The target is decorator protein D from Caudoviricetes: MKNTNVDMLAGSRDLNAWEPTQIFAGESPIHTDNGVASSDIDMYQVVYRKEDGTIAAFDDTVYPGTGSGGDEGEGTVTAILPVGISAQATKSGQTVQFYTGGTFNIDAITWPKAIDDLVKAKSLFELGRSTIIIKKLY

The starting binder is a nanobody, numbered sequentially along its chain: QVQLVESGGGLVQVGGSLRLSCVVSGSIKPNYWMGWYRQAPGKRREMVADILNYDHTYYAGSVKGRFTISRDNAKKTSYLQMNNVKPEDTGVYYCRLLNQDLYWGQGTQVTVSS

Predicted complex (target, then binder):
Amino acid sequence: MKNTNVDMLAGSRDLNAWEPTQIFAGESPIHTDNGVASSDIDMYQVVYRKEDGTIAAFDDTVYPGTGSGGDEGEGTVTAILPVGISAQATKSGQTVQFYTGGTFNIDAITWPKAIDDLVKAKSLFELGRSTIIIKKLY
Amino acid sequence: QVQLVESGGGLVQVGGSLRLSCVVSGSIKPNYWMGWYRQAPGKRREMVADILNYDHTYYAGSVKGRFTISRDNAKKTSYLQMNNVKPEDTGVYYCRLLNQDLYWGQGTQVTVSS
Repeated sequence: MKNTNVDMLAGSRDLNAWEPTQIFAGESPIHTDNGVASSDIDMYQVVYRKEDGTIAAFDDTVYPGTGSGGDEGEGTVTAILPVGISAQATKSGQTVQFYTGGTFNIDAITWPKAIDDLVKAKSLFELGRSTIIIKKLY
Repeated sequence: QVQLVESGGGLVQVGGSLRLSCVVSGSIKPNYWMGWYRQAPGKRREMVADILNYDHTYYAGSVKGRFTISRDNAKKTSYLQMNNVKPEDTGVYYCRLLNQDLYWGQGTQVTVSS
């Protein structure tokens, strides 16, 4: 039995949607988690867990290749790596649900600007040892 | 315990070439990104080049075609070959290694003079 979160998340029976881009790109098992959002999070946005346990948008301000917020010149810093992809738009202070496993369509996801192709997107989740698989639907 | 040591910086004339090296000391597990970043005075540190798993490479637009990143996994060393350098390439160049932790080197100064 397949789990198609498009139906659960979008209410697909009632949609006259202009949004043909679907989030799911395969049949691997879908895993989810939740947490308290500490920033506004868009639908299908890459997210990370902060040290205080809250969930925030993985955007250009925290992308671990670019060093955001006044990078230091040397030493060791705890890496900020994604933990998942949000399942719905969520305002700060509310509970966000996010995918932690499954196969997802790169074109439906909100990425930081530095993650601009499929190879880099796949490598980012592999670096974090995630079970999230990124594919492109053609 | 992991340390990154950059070398190879210095003065170089416009249009010239320079090669930076970064040696990783200590024990590091496979599956990591390496990169070179630079910072001009008063500016934010910016990505110059990254080398990812399976040696896929990425470059800032301002250096593409002029700079080449590579690595020797046996020596745990990353290289940045800088060709046809321009005055805007002046800055402190930092080696970076990313796995579940983020490691920075101390930086090496590159100064491009006319």

Every structure and every verdict on binding below comes from computation, and none from measurement.

The first trial makes the mutation Gln100Leu in the binder's CDR3. Gln100 forms a backbone-to-backbone hydrogen bond with target Ala79, and its side chain bonds to the backbone of target Leu127. Were the binder to take on Gln100Leu, the predicted result would be a large loss of binding. No reliable complex emerges. Leucine cannot supply the side-chain hydrogen bond, which may matter in this particular setting.

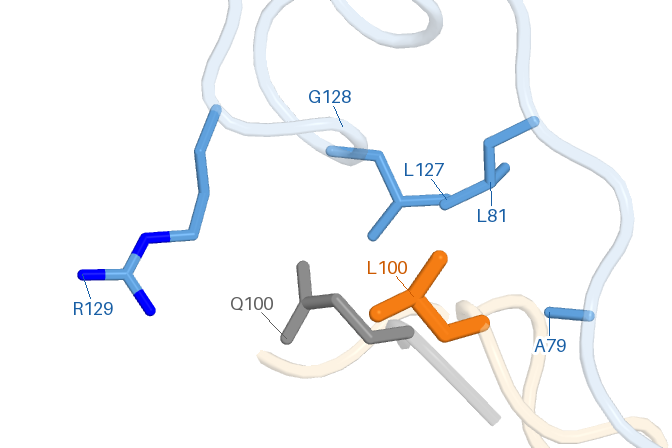
Gln100Leu is overlaid on the earlier pose near target Ala79 and Leu127, with the old side chain gray, the new one orange and target residues blue. Dashes in these pictures mark polar contacts in a single prediction; the text goes by what most predictions agree on, which may be fewer bonds.

Trial 2 combines Leu52Gly and Tyr58Thr in CDR2 with Arg96Glu in CDR3. Leu52 and Tyr58 lie against target Lys120, Tyr58 also hydrogen-bonds to target Asp117, and Arg96 bonds to the backbone of target Pro64. With these mutations, predicted affinity falls sharply, and the binder's placement becomes uncertain. Shrinking two contacting side chains and reversing a charge could each contribute.

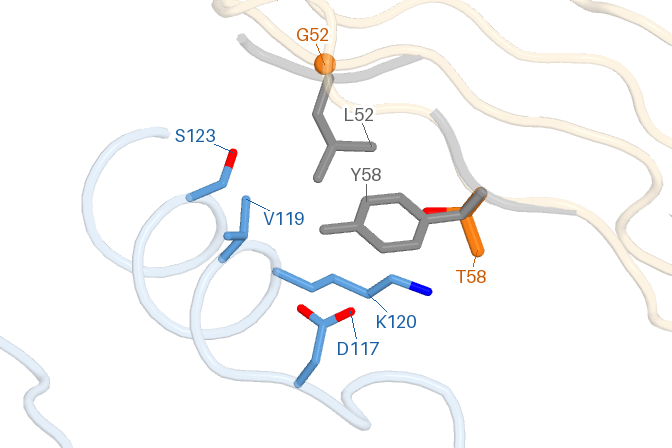
Tyr58Thr and Leu52Gly are overlaid on the earlier pose beside target Asp117 and Lys120.

Trial 3 introduces Tyr32Ser in CDR1, along with Leu52Phe and Leu102Phe. Tyr32 only grazes target Leu127, Leu52 meets target Lys120, and Leu102 in CDR3 contacts target Val77 and Ala79 while pairing its backbone with Val77. When these enter the current lead, still the starting design, modelled binding declines steeply. Without a dependable structure, the cause cannot be assigned.

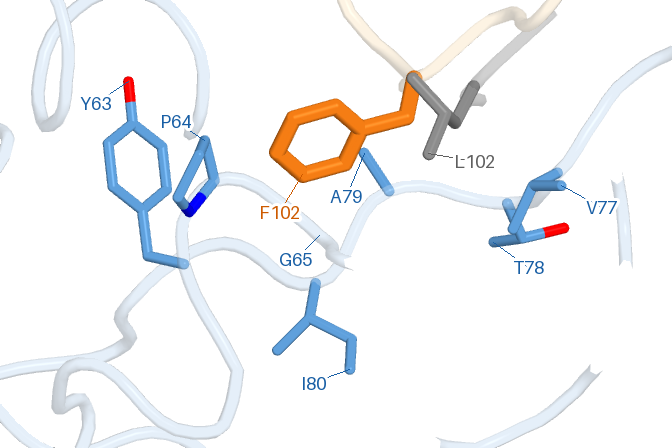
Leu102Phe is shown with target Val77, Thr78 and Ala79.

Trial 4 alters CDR3 with Asn99Ser, Asp101Lys and Leu102Tyr. Asn99 sits at the fringe of the interface, Asp101 rests against target Thr76, and Leu102 lies along target Val77 and Ala79. Carrying these mutations, the binder forms a predicted interaction that roughly matches that of the current lead, which is retained. Ser99 stays peripheral, Lys101 touches target Thr76 and Val77, and Tyr102 reaches target Thr66 while keeping the backbone bond to Val77. Backbone pairing can survive a change of side chain, which may explain the tolerance.

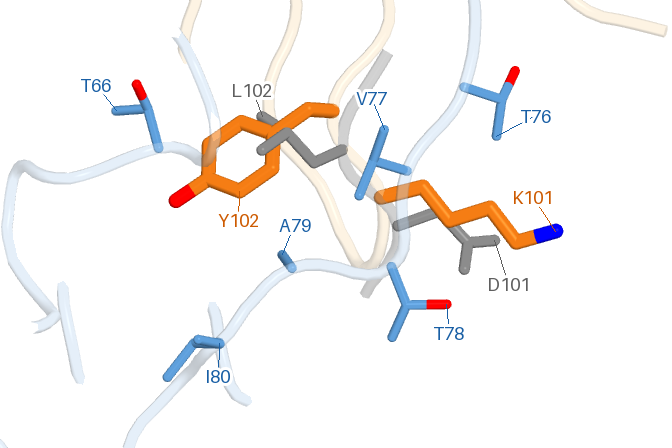
Leu102Tyr and Asp101Lys appear beside target Thr66, Thr76 and Val77.

Trial 5 pairs Tyr58Ile with Leu102Val, replacing the ring that contacts target Asp117 and Lys120 and shortening the side chain beside target Val77. The likely effect is that computed binding gets stronger, and this variant becomes the current lead. The binder shifts: Ile58 nestles among target Tyr63, Ala114 and Lys120, and Val102 lies along target Val77 to Ala79. Binder Asp50 gains a hydrogen bond to target Tyr63, while binder Arg45 and Gln100 each lose one. Compact, branched side chains may allow a closer fit, although neither mutation is tested alone.

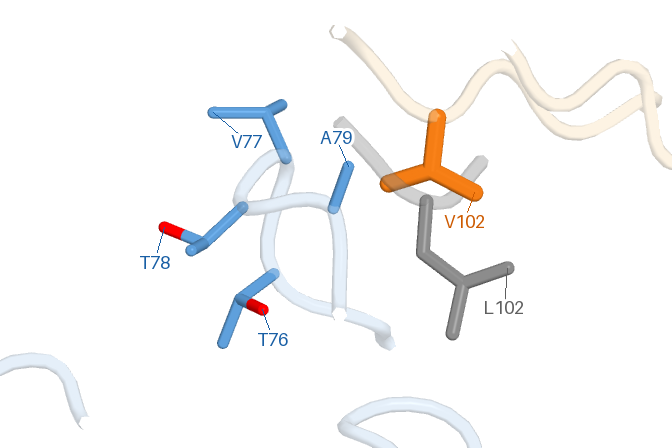
Leu102Val is shown against target Thr76 through Ala79.

Trial 6 changes CDR2 with Asp50Ser, Leu52Ile and Asn53Glu. Asp50 hydrogen-bonds to target Tyr63, Leu52 covers target Lys120 and Ser123, and Asn53 hydrogen-bonds to target Glu126. The variant's predicted affinity is greatly decreased relative to the current lead, and no trustworthy pose is found. Glu53 would bring a negative charge toward target Glu126, and Ser50 may be too short to reach Tyr63.

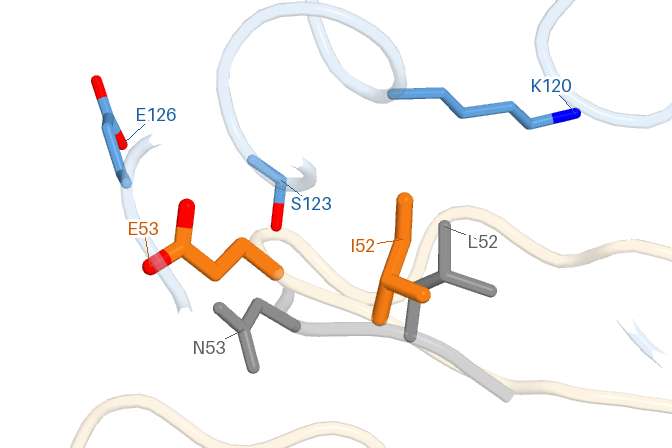
Asn53Glu and Leu52Ile are shown with target Lys120, Ser123 and Glu126.

Trial 7 makes Asn31Asp, Leu52Phe and Ile58His. Asn31 in CDR1 brushes target Glu126 and Leu127, while Leu52 and Ile58 share target Lys120. Were the binder to adopt all three, the expected result would be a severe loss of binding. The model cannot place it with confidence. An acid near target Glu126 and a polar ring in the nonpolar niche of Ile58 are both plausible liabilities.

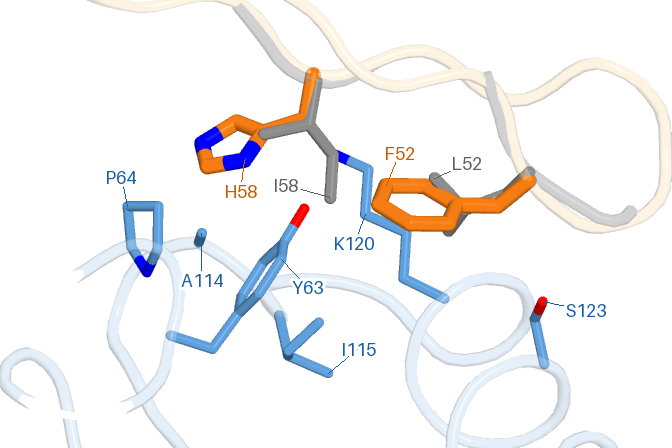
Leu52Phe and Ile58His are overlaid on the earlier pose among target Tyr63, Ala114 and Lys120.

Trial 8 combines Asn53Leu with Leu98Pro. Asn53 bonds to target Glu126, and Leu98 in CDR3 fills a hydrophobic patch formed by target Ala79, Leu81 and Leu127. With this pair, computed affinity falls a long way, leaving no credible complex. Leucine cannot keep the hydrogen bond, and proline may both distort CDR3 and leave the patch poorly covered.

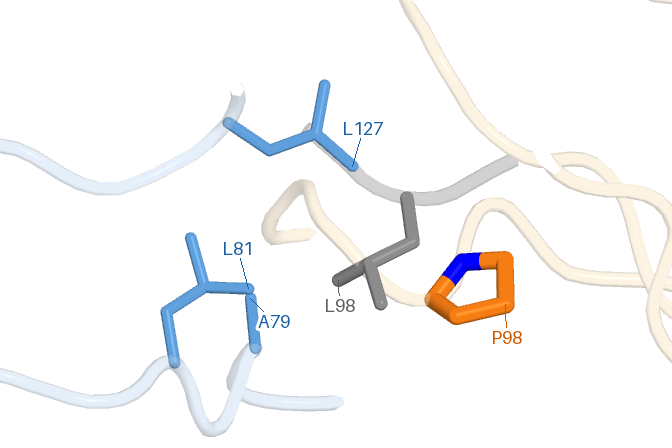
Leu98Pro is shown beside target Ala79, Leu81 and Leu127.

Trial 9 tests Leu52Asn, Asn53Ser and Val102Phe. The first two positions face the target helix bearing Lys120, Ser123 and Glu126, and the third faces the target loop from Val77 to Ala79. When these are introduced, predicted binding declines drastically, and the pose is unresolved. Losing the nonpolar surface of Leu52 may contribute, but the three effects are entangled.

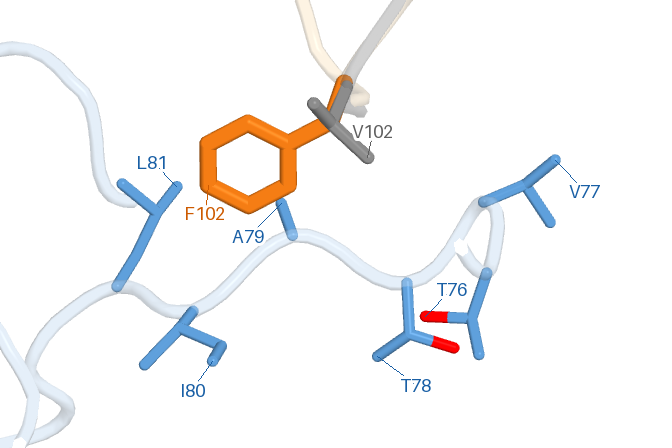
Val102Phe is overlaid on the earlier pose along target Val77 through Ala79.

Trial 10 makes Asn53Ser alone, again changing the hydrogen-bond partner of target Glu126. Carrying it, the binder forms a modelled interaction weaker than that of the current lead. Ser53 bonds to target Ser123 instead, binder Tyr54 takes up Glu126, and binder Leu52 loses contact with Ser123. Asparagine's longer reach seems to suit this site better. The pose survives, so the collapse in trial 9 probably involves the other mutations.

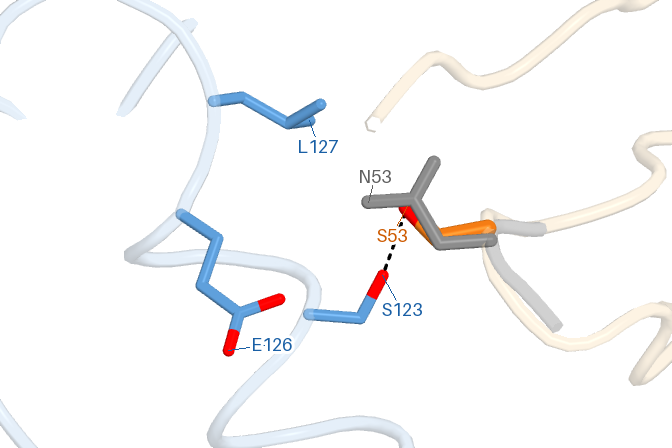
Asn53Ser is shown with target Ser123 and Glu126.

Trial 11 makes His56Ser in CDR2, where the histidine leans on target Val119. The likely effect is stronger predicted binding, and the variant becomes the current lead. Ser56 itself hardly reaches the target, but binder Tyr54 now contacts Val119 and binder Asn53 gains a hydrogen bond to target Ser123. Removing the ring may let its neighbors settle against the helix.

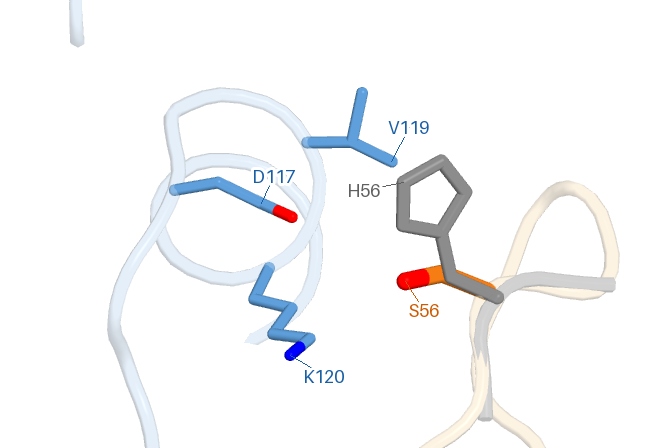
His56Ser is shown near target Val119 and Lys120.

Trial 12 makes Asn99Thr, at a position that only skims target Leu81 and Leu127. The variant's computed affinity is about level with the current lead, which stays in place. Thr99 remains marginal, and small gains and losses elsewhere appear to cancel.

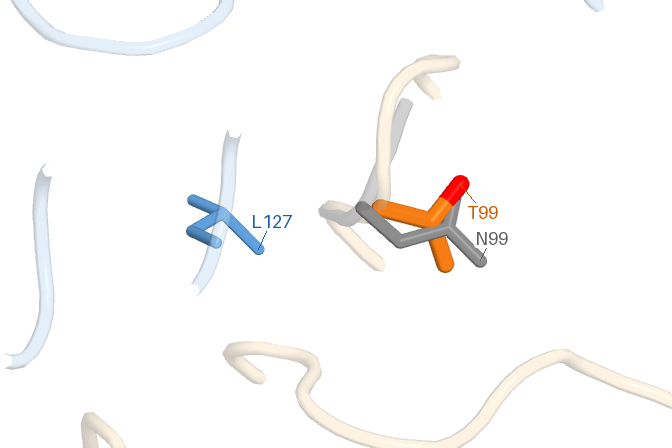
Asn99Thr is shown beside target Leu127.

Trial 13 combines Leu52Phe, Thr57Ser and Asp101Leu. Leu52 covers target Lys120 and Ser123, whereas Thr57 and Asp101 make only glancing contact with target Lys120 and Ala79, respectively. Were the binder to take these on, the predicted result would be a loss of binding. Phe52 contacts target Tyr63, Ile115 and Lys120 but leaves Ser123, Ser57 stays marginal, and Leu101 meets target Thr76. Binder Leu98 also loses target Leu81. The new contacts may not repay those lost, though no single mutation can be blamed.

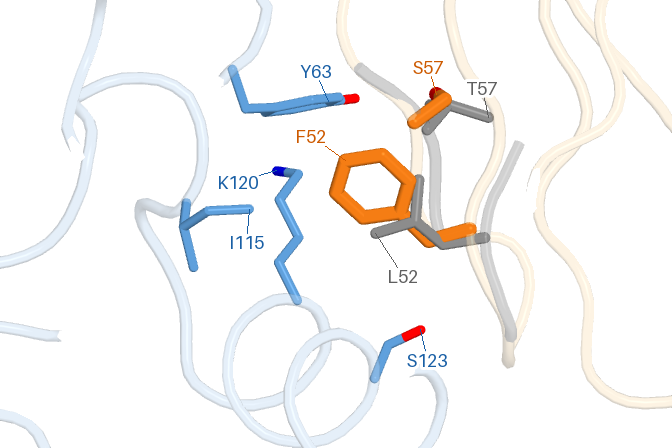
Leu52Phe and Thr57Ser appear among target Tyr63, Ile115, Lys120 and Ser123.

Trial 14 makes Leu98Phe in the patch formed by target Ala79, Leu81 and Leu127. With Leu98Phe, predicted affinity falls. The ring keeps both target leucines but loses Ala79, suggesting that a flat aromatic group fits this patch less well than leucine does.

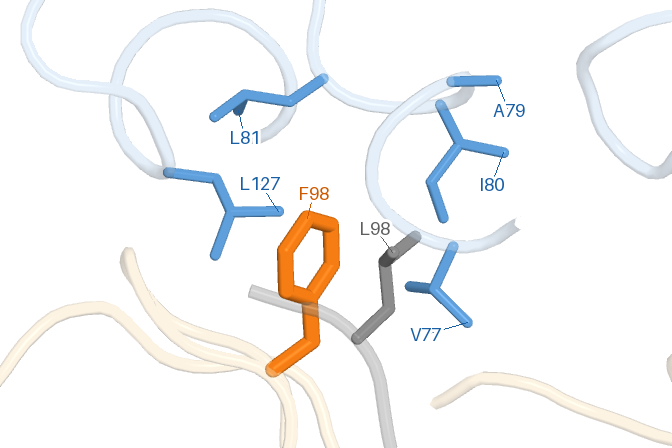
Leu98Phe is shown with target Ala79, Leu81 and Leu127.

Trial 15 brings together Trp33Phe, Asn99Thr and Gln100Leu. Trp33 in CDR1 spans target Tyr63, Ser123, Leu124 and Leu127 and hydrogen-bonds to Ser123. Asn99 is peripheral, and Gln100 now rests against target Arg129. When these enter the current lead, modelled binding improves, and all three are carried forward. Phe33 keeps target Ser123 and Leu127, Thr99 hydrogen-bonds to target Arg129, and Leu100 lies against that arginine while restoring the backbone bond to target Ala79.

A better grip around Arg129 may account for the gain. Yet Asn99Thr alone is predicted to be neutral, and Gln100Leu very harmful in the starting design, so a mutation's value appears to depend on its surroundings.

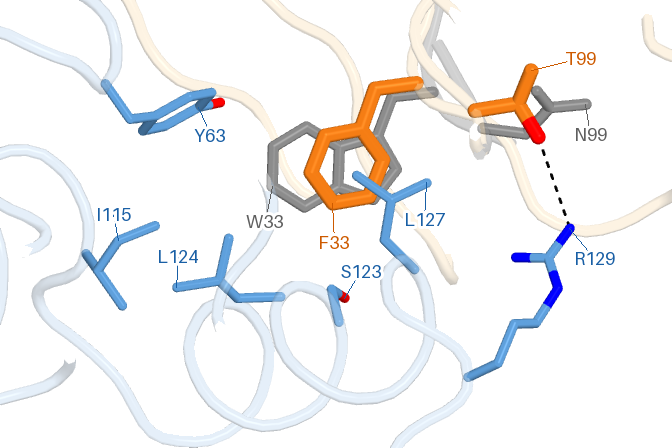
Trp33Phe and Asn99Thr are shown with target Ser123, Leu127 and Arg129.

Trial 16 pairs Ile58Trp with Val102Met. Ile58 sits among target Tyr63, Ala114 and Lys120, and Val102 touches target Ala79 while pairing its backbone with Val77. Carrying both, the binder forms a predicted interaction far weaker than that of the current lead, with no convincing pose. Tryptophan may overfill the niche, although the methionine could also contribute.

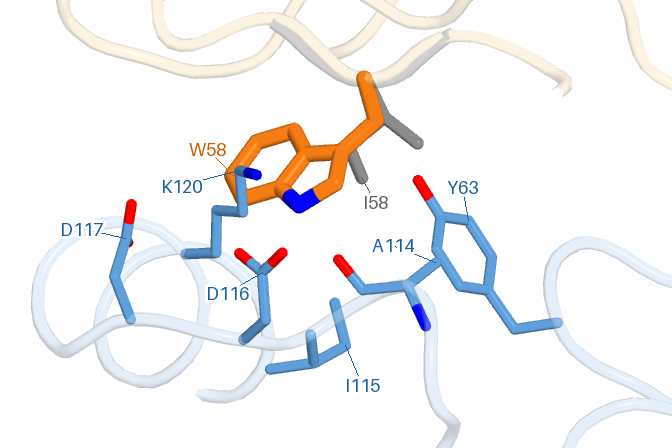
Ile58Trp is overlaid on the earlier pose among target Tyr63, Ala114 and Lys120.

Trial 17 makes Tyr32Lys and Phe33Ser. Tyr32 grazes target Leu127, and Phe33 covers target Ser123 and Leu127. The likely effect is that computed binding gets much weaker. The binder shifts, Lys32 finds no lasting partner, and Ser33 retains only Leu127. Binder Asn31 and Tyr37 also lose hydrogen bonds. Removing both rings probably deprives CDR1 of its support against the helix.

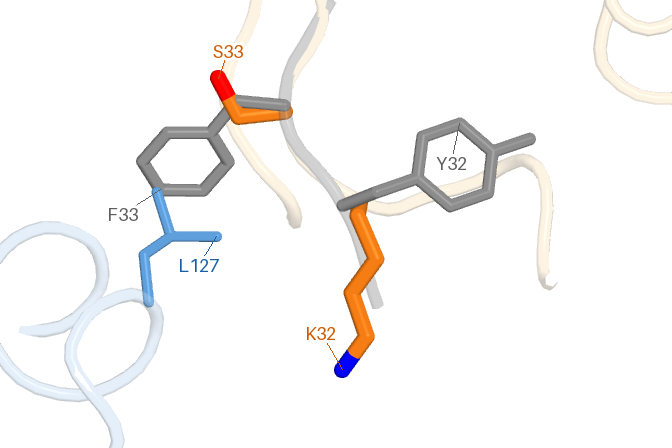
Phe33Ser and Tyr32Lys are shown near target Leu127, with the old binder laid onto the new pose.

Trial 18 combines Leu98Lys and Asp101Phe, whose original side chains contact target Leu127 and Thr76, respectively. The variant's predicted affinity is greatly decreased relative to the current lead. The binder moves, and neither new residue holds a consistent contact with the target. A charge in the hydrophobic patch is a plausible cause, though it is not tested alone.

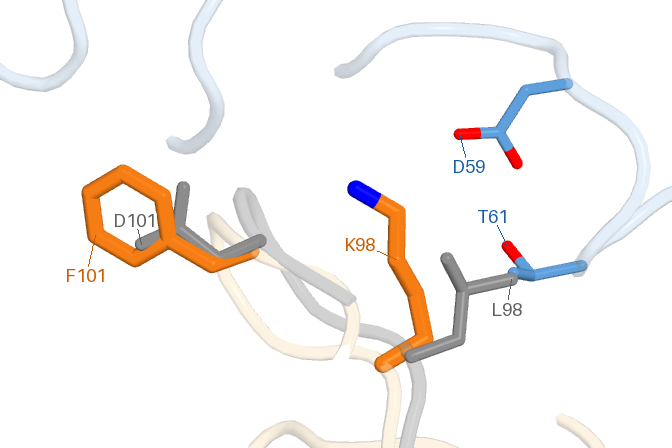
Leu98Lys and Asp101Phe are shown with target Asp59 and Thr61, with the old binder laid onto the new pose.

The best design overall comes from trial 15 and carries Trp33Phe, His56Ser, Tyr58Ile, Asn99Thr, Gln100Leu and Leu102Val. Its interface is modelled with confidence, and it is predicted to bind far better than the starting design.

Its sequence is: QVQLVESGGGLVQVGGSLRLSCVVSGSIKPNYFMGWYRQAPGKRREMVADILNYDSTIYAGSVKGRFTISRDNAKKTSYLQMNNVKPEDTGVYYCRLLTLDVYWGQGTQVTVSS

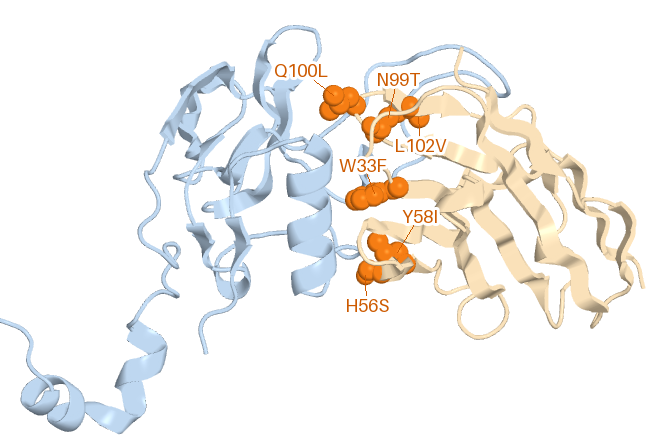
The final complex has the target in pale blue, the binder in pale orange and the side chains that differ from the start as orange spheres.

The predictions favor a binder that holds both the target helix from Val119 to Leu127 and the neighboring loops. Moderately sized nonpolar side chains carry much of the interface: binder Phe33 and Leu98 on target Leu127, Leu52 on target Lys120 and Ser123, and Ile58 among target Tyr63, Ala114 and Lys120. A small residue at binder position 56 appears to help CDR2 settle.

Polar groups complete the fit, with binder Asp50 bonding to target Tyr63, Asn53 and Tyr54 to target Glu126, and Asn31 and Thr99 to target Arg129. In CDR3, Leu100 and Val102 pair their backbones with target Ala79 and Val77, while framework Tyr37 bonds to the backbone of target Pro64.

Single mutations argue against serine at binder position 53 and phenylalanine at 98. Combined mutations warn, less conclusively, against acids near target Glu126, charge or proline at 98, replacing Leu52, tryptophan at 58 and removing the CDR1 rings. Leucine at 100 is favored only in the company of the other retained mutations.